The target was the bacteriophage lambda Replication protein O N-terminal domain-containing protein.

Target sequence: MAYTKIENKILDKILTSNFTKRQLKILLFIIRFSYGLGRKYAVLKKRDFYFTGILPYYVEEELKKLILRGVIKWNPKLGISWINRNLKEWVDKGQKVDLFKG

Starting minibinder sequence: GIEEFRKQAREVYAAAQKTLAEADAVLKKLATTMDPKGHALYAEFFGAMRGDFDDSLAQAEASGDEEEAEQLLAEMQDSYGILRFALAKLQEQ

Folding the sequences together gives this model.
């Protein structure tokens, strides 16, 4: 039976942080196609995220928010995304960082 | 056995180090001609991969579990493929 192995420290950080449903779905998608394939990087084109069932516009907006919060890293030219394992960089507890950068 | 997996992990690590050095050289050549944001994104990715190969090798050397060492080796081999892909994409710049 196939399994996805993820470090408990990452899982605990996700559980104790404030994410929208869309953000959680995107995180799970990245996890599934990184750790779920025995690697730490997800090789995913932008279109691949549409399989989450999230409308394309919202996918892009939620990815941007996760990047700005330091939760994920993304190289769109490579089509590679990954969980930022430097957990100290994650912006916790629903801060309105985007509003202050507008 | 476990030492066989460790030996192969060292070999993959050495290949990865060589590839990362190639990536660094290409990034240096592109420093003044490539879009600065794109350049930074590539540098960030290669930096993350270097840390991951260092960590994976350390874990493989420290492991006393043959299955764990085998899994670490498989992960390193797969990551090396991604590293080669990323270098090729950078060289297209």

All structures and binding effects described here were predicted by a model, and experiments might show something different.

The first step changed binder alanine 48, in helix 2, to glycine. The alanine lay against target Trp82, and its backbone hydrogen-bonded to target Tyr41. The predicted effect was strongly negative, and the starting sequence remained the working design. The variant could not be placed reliably on the target, perhaps because glycine removed a packing methyl group and loosened the helix.

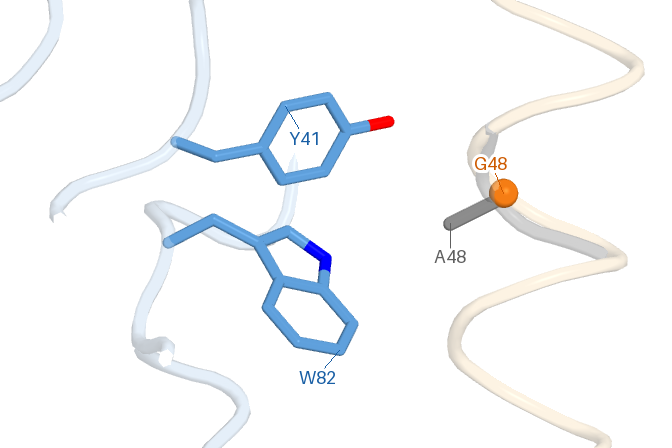
Alanine 48 (gray) to glycine (orange), with the variant overlaid on the earlier pose and target Tyr41 and Trp82 in blue. Throughout, dashed lines are the polar contacts of just the one model drawn; the discussion ignores those that don't recur across predictions.

The second step changed the same alanine, beside target Trp82, to leucine. Predicted affinity increased greatly, and the edit entered the working design. Leu48 packed against target Lys40 and Trp82. Nearby, binder Leu41 gained contact with target Lys73 and Trp82, and binder Glu44 hydrogen-bonded to Trp82, while hydrogen bonds from helix 2 to target Tyr41 were lost. The larger nonpolar side chain probably covered the tryptophan better, outweighing those losses.

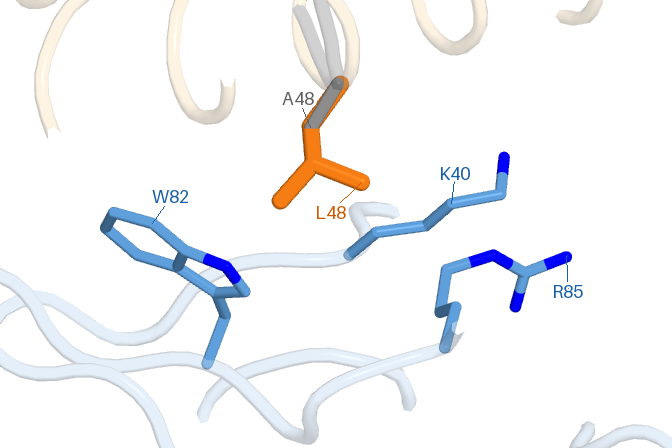
Alanine 48 to leucine, with the earlier binder overlaid on the new pose beside target Lys40, Trp82 and Arg85.

Next, glutamate 44 to tryptophan was combined with aspartate 52 to glutamine. Binder Glu44 formed a salt bridge with target Lys73 and contacted Trp82, while binder Asp52 formed one with target Lys40 and lay against Arg39. Predicted affinity decreased sharply, and both edits were dropped. No dependable binding arrangement emerged. Removing acids that faced lysines was a plausible cause, although neither edit was tested alone.

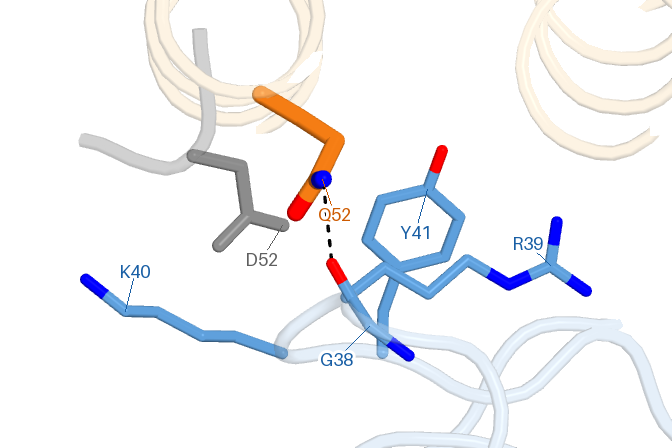
Aspartate 52 to glutamine, shown with target Gly38, Arg39, Lys40 and Tyr41.

In helix 3, binder serine 79, which hydrogen-bonded to target Tyr41, was changed to phenylalanine. This had a large negative predicted effect, so serine stayed. The ring rested on target Arg39 but could not supply the hydrogen bond, and a distant one between binder Gln93 and target Lys77 also disappeared. The bulky ring may have shifted how the helix sat.

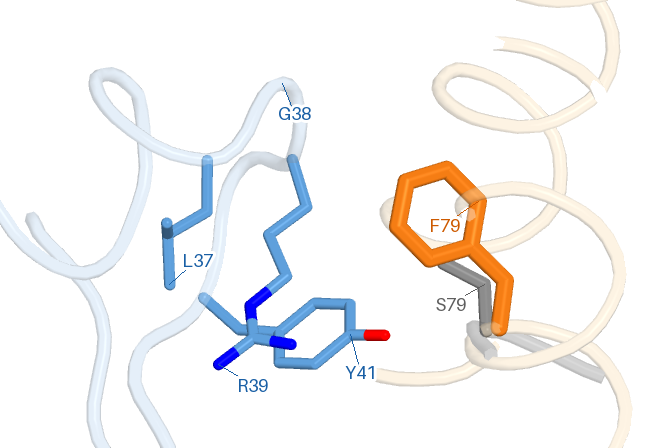
Serine 79 to phenylalanine, near target Leu37, Gly38, Arg39 and Tyr41.

The fifth step changed binder glutamate 75, which only grazed target Leu37 and Gly38, to leucine. The predicted effect was positive, and Leu75 was carried forward. It settled against target Gly38. Because glycine leaves its backbone exposed, a nonpolar side chain could probably cover this loop at less cost than a carboxylate, which prefers to stay hydrated.

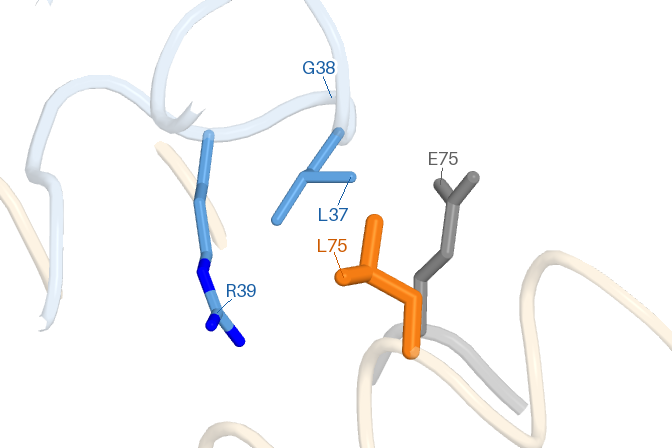
Glutamate 75 to leucine, beside target Leu37, Gly38 and Arg39.

Binder isoleucine 82, in contact with target Tyr41, was then changed to phenylalanine. Predicted affinity decreased, and isoleucine was retained. Phe82 reached target Val43, Leu78 and Ile80 as well as Tyr41, but binder Ser79 lost its hydrogen bond to Tyr41. The wider contact did not explain the decrease, though the rigid ring may have crowded the site.

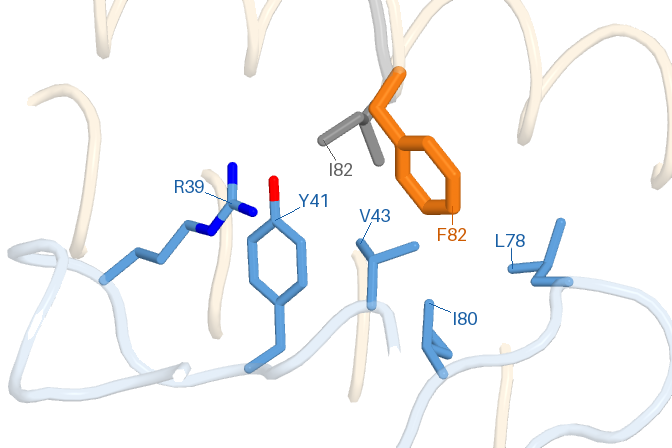
Isoleucine 82 to phenylalanine, among target Arg39, Tyr41, Val43, Leu78 and Ile80.

The seventh step changed binder glutamate 44 to aspartate, shortening the side chain that paired with target Lys73 and leaned on Trp82. Predicted affinity was essentially unchanged, and the working design kept glutamate. Asp44 hardly reached either residue, while binder Leu41 picked up contact with target Trp74. A nearby negative charge may have sufficed without a close salt bridge, or the added packing may have compensated.

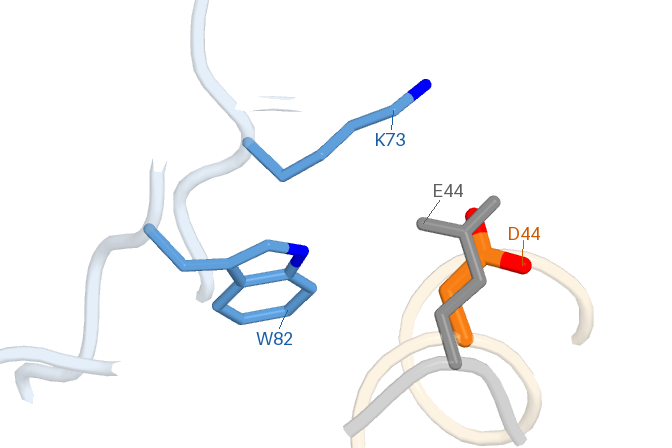
Glutamate 44 to aspartate, with target Lys73 and Trp82.

The same glutamate, still paired with target Lys73, was next changed to arginine. The predicted effect was large and negative, and the edit was discarded. The model found no convincing placement for this binder. Repulsion between arginine and the target lysine was a likely reason, consistent with the tolerance of aspartate and the decrease in the earlier step that removed this acid.

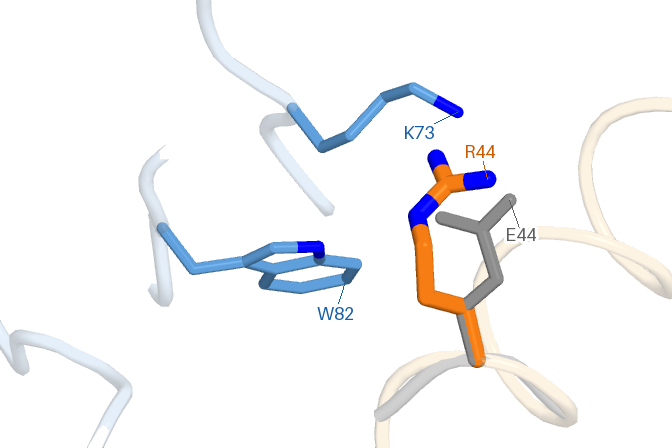
Glutamate 44 to arginine, with the variant overlaid on the earlier pose beside target Lys73 and Trp82.

The ninth step changed binder leucine 41, which lay across target Lys73 and Trp82, to threonine. Predicted affinity decreased, so leucine remained. Thr41 still met Trp82 but no longer Lys73, and elsewhere binder Leu75 gained contact with target Arg39. Threonine's short, beta-branched side chain probably offered less reach and suited the helix less well.

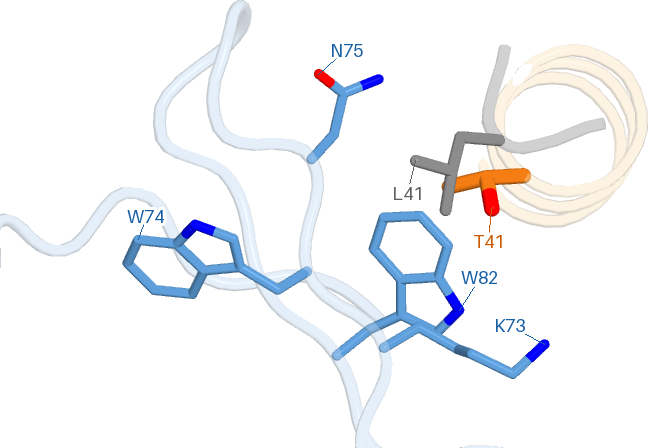
Leucine 41 to threonine, near target Lys73, Trp74, Asn75 and Trp82.

Binder serine 79, the hydrogen-bond partner of target Tyr41, was then changed to methionine. The predicted effect was negative, and the working design stayed as it was. Met79 merely brushed target Arg39 and Tyr41. It apparently gave up a polar interaction without finding useful packing in return.

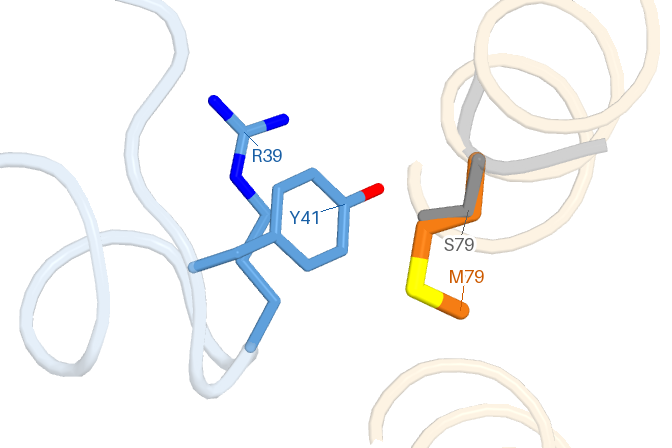
Serine 79 to methionine, with target Arg39 and Tyr41.

The eleventh step paired phenylalanine 45 to leucine with glycine 51 to aspartate. Binder Phe45 sat among target Tyr41, Leu78, Ile80 and Trp82, whereas binder Gly51 scarcely met target Lys40. Predicted affinity increased, and both edits joined the working design. Leu45 kept the ring's contacts except Leu78, and Asp51 remained at the fringe of Lys40. Binder Leu75 gained contact with target Arg39, and binder Ser79 exchanged its hydrogen bond to Tyr41 for one to Arg39. Leucine may have fitted the hydrophobic patch more easily, or aspartate may have steadied the helix and complemented the nearby positive charge; the contributions could not be separated.

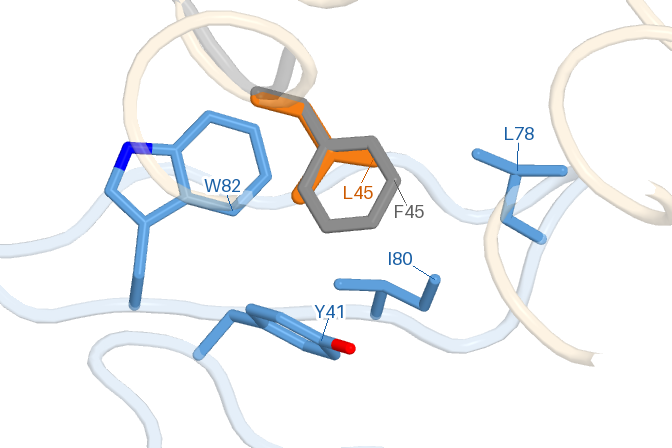
Phenylalanine 45 to leucine, among target Tyr41, Leu78, Ile80 and Trp82.

Binder serine 79, now hydrogen-bonded to target Arg39, was changed to tyrosine. A decrease in predicted affinity followed, and serine was kept. Tyr79 lay on target Gly38 and Arg39 and hydrogen-bonded to the Gly38 backbone. Binder Asp51 gained contact with target Lys40, but binder Leu75 lost its contact with Arg39. Taken with phenylalanine and methionine, this suggested that the position favored a small residue even when a larger one could form a hydrogen bond.

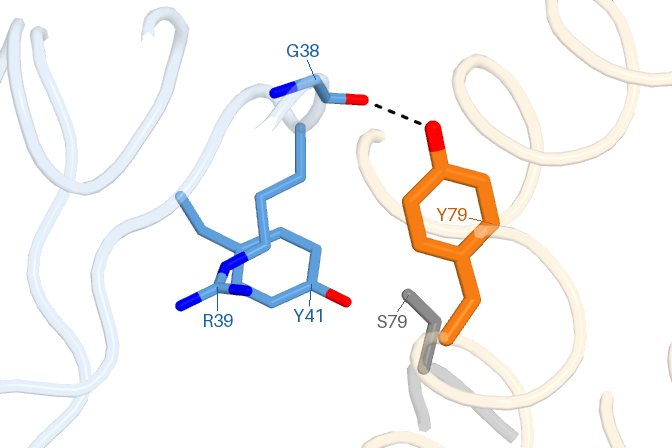
Serine 79 to tyrosine, beside target Gly38, Arg39 and Tyr41.

At the binder's C-terminus, glutamine 93, in only glancing contact with target Lys77, was changed to phenylalanine. The predicted effect was neutral, and the edit was not adopted. Binder Phe93 and Lys89 both packed against Lys77, and binder Glu92 formed a salt bridge with it. Such contacts may have added little because a chain end tends to be mobile and exposed.

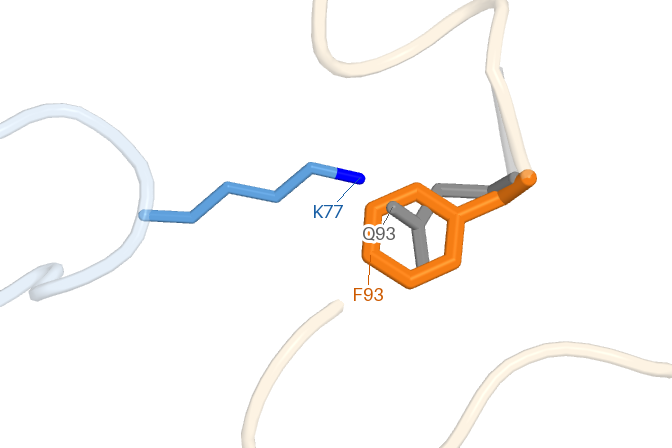
Glutamine 93 to phenylalanine, next to target Lys77.

The fourteenth step combined tyrosine 42 to tryptophan with leucine 48 to arginine. Binder Tyr42 rested on target Leu78, and binder Leu48 on target Lys40 and Trp82. Together the edits had a negative predicted effect, and neither was kept. Trp42 added contact with target Asn75. Arg48 retained the leucine's partners, reached target Arg85 and hydrogen-bonded to the backbone of target Lys40 and Ile83. Placing a positive charge by Lys40 and Arg85 may have cost more than these bonds returned, although the tryptophan could also have been responsible.

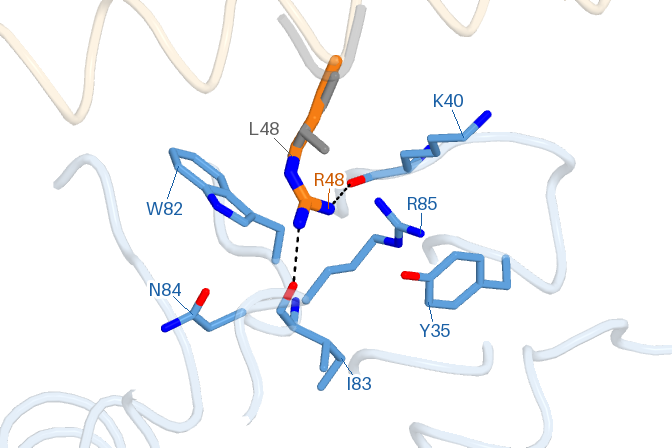
Leucine 48 to arginine, with target residues including Lys40, Trp82, Ile83 and Arg85.

In binder helix 1, arginine 6 to lysine was tested with valine 26 to leucine. Neither original residue made lasting contact with the target. Predicted affinity stayed about level, and the working design was left alone. The replacements made no lasting contact either, as might be expected of conservative edits away from the binding face.

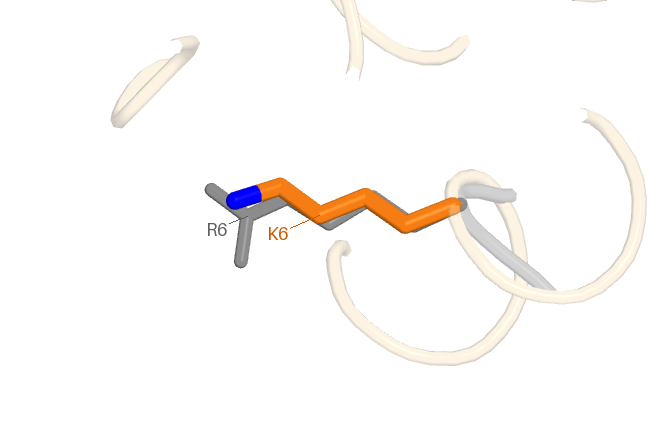
Arginine 6 to lysine, with no target residue near enough to be shown.

The sixteenth step changed leucine 41 to glutamate and alanine 86 to valine. Binder Leu41 contacted target Lys73 and Trp82, and binder Ala86 contacted target Leu78. There was no appreciable change in predicted affinity, and the edits were set aside. Glu41 only skimmed target Lys73, Trp74 and Trp82, while Val86 stayed against Leu78. Attraction to the lysine, or the valine's extra nonpolar surface, may have offset the lost packing.

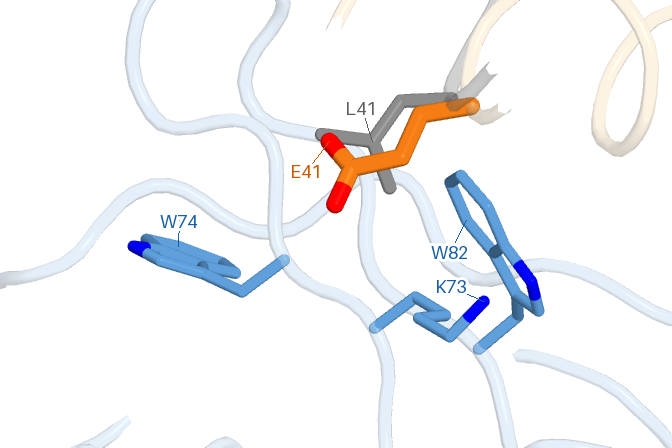
Leucine 41 to glutamate, near target Lys73, Trp74 and Trp82.

Leucine 41 to lysine was then combined with alanine 86 to lysine, again altering the binder's contacts with target Lys73, Trp82 and Leu78. Predicted affinity decreased steeply, and both edits were rejected. The modelled complex was too uncertain for contacts to be assigned. Binder Lys41 may have been repelled by target Lys73, and binder Lys86 may have forced a long, charged side chain against Leu78, but neither effect was isolated.

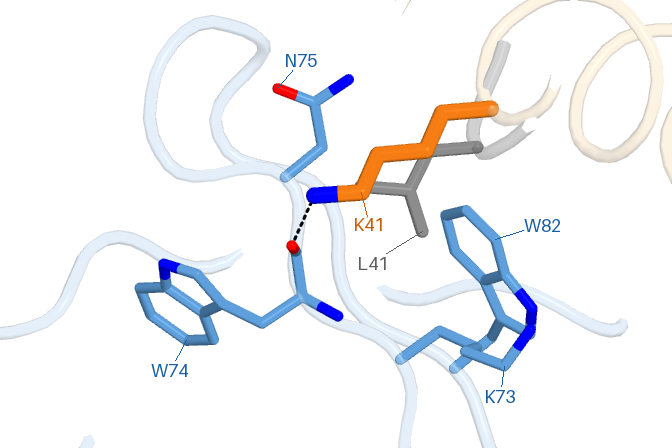
Leucine 41 to lysine, shown with target Lys73, Trp74, Asn75 and Trp82.

The best design overall carried alanine 48 to leucine, glutamate 75 to leucine, phenylalanine 45 to leucine and glycine 51 to aspartate. Its predicted affinity was far higher than that of the starting design, and its interface was modelled with confidence.

Final sequence: GIEEFRKQAREVYAAAQKTLAEADAVLKKLATTMDPKGHALYAELFGLMRDDFDDSLAQAEASGDEEEAEQLLALMQDSYGILRFALAKLQEQ

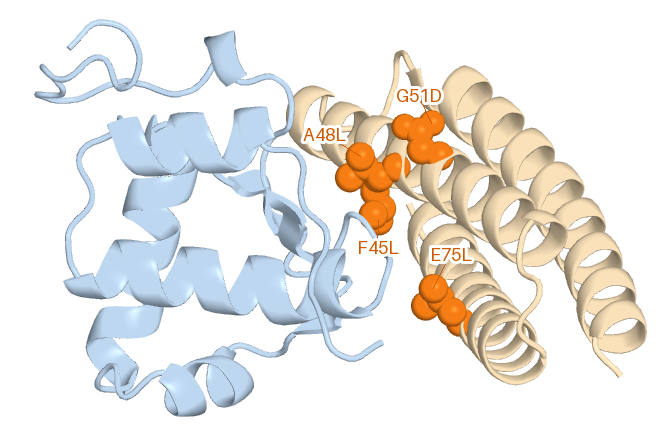
The final complex, with the target in pale blue, the binder in pale orange and side chains that differ from the start as orange spheres.

Overall, the predictions favored a binder that laid medium-sized aliphatic side chains over target Tyr41, Ile80, Trp82 and their neighbors. On binder helix 2, Leu48 gave the clearest gain, with Leu41, Leu45 and Met49 completing the surface. On helix 3, Leu75 covered target Gly38 and Arg39, Ile82 met target Tyr41 and Val43, and the small, polar Ser79 fitted between them. Binder Tyr42, Phe85, Ala86 and Lys89 surrounded target Leu78. Around this core, the favored design faced the target's basic residues with acids: glutamate at position 44 for Lys73, where aspartate served about as well, Asp52 and Asp55 for Lys40, and Asp78 for Arg39. Of these acids, only Glu44 was edited on its own.

The predictions disfavored glycine at binder position 48, arginine at 44, threonine at 41, large residues at 79 and phenylalanine at 82. Paired edits also argued, less directly, against positive charge at 41, 48 and 86. Edits in helix 1 and at the C-terminus made little predicted difference, and additional contacts alone were a poor guide: the target appeared to favor side chains matched to each site in size and charge.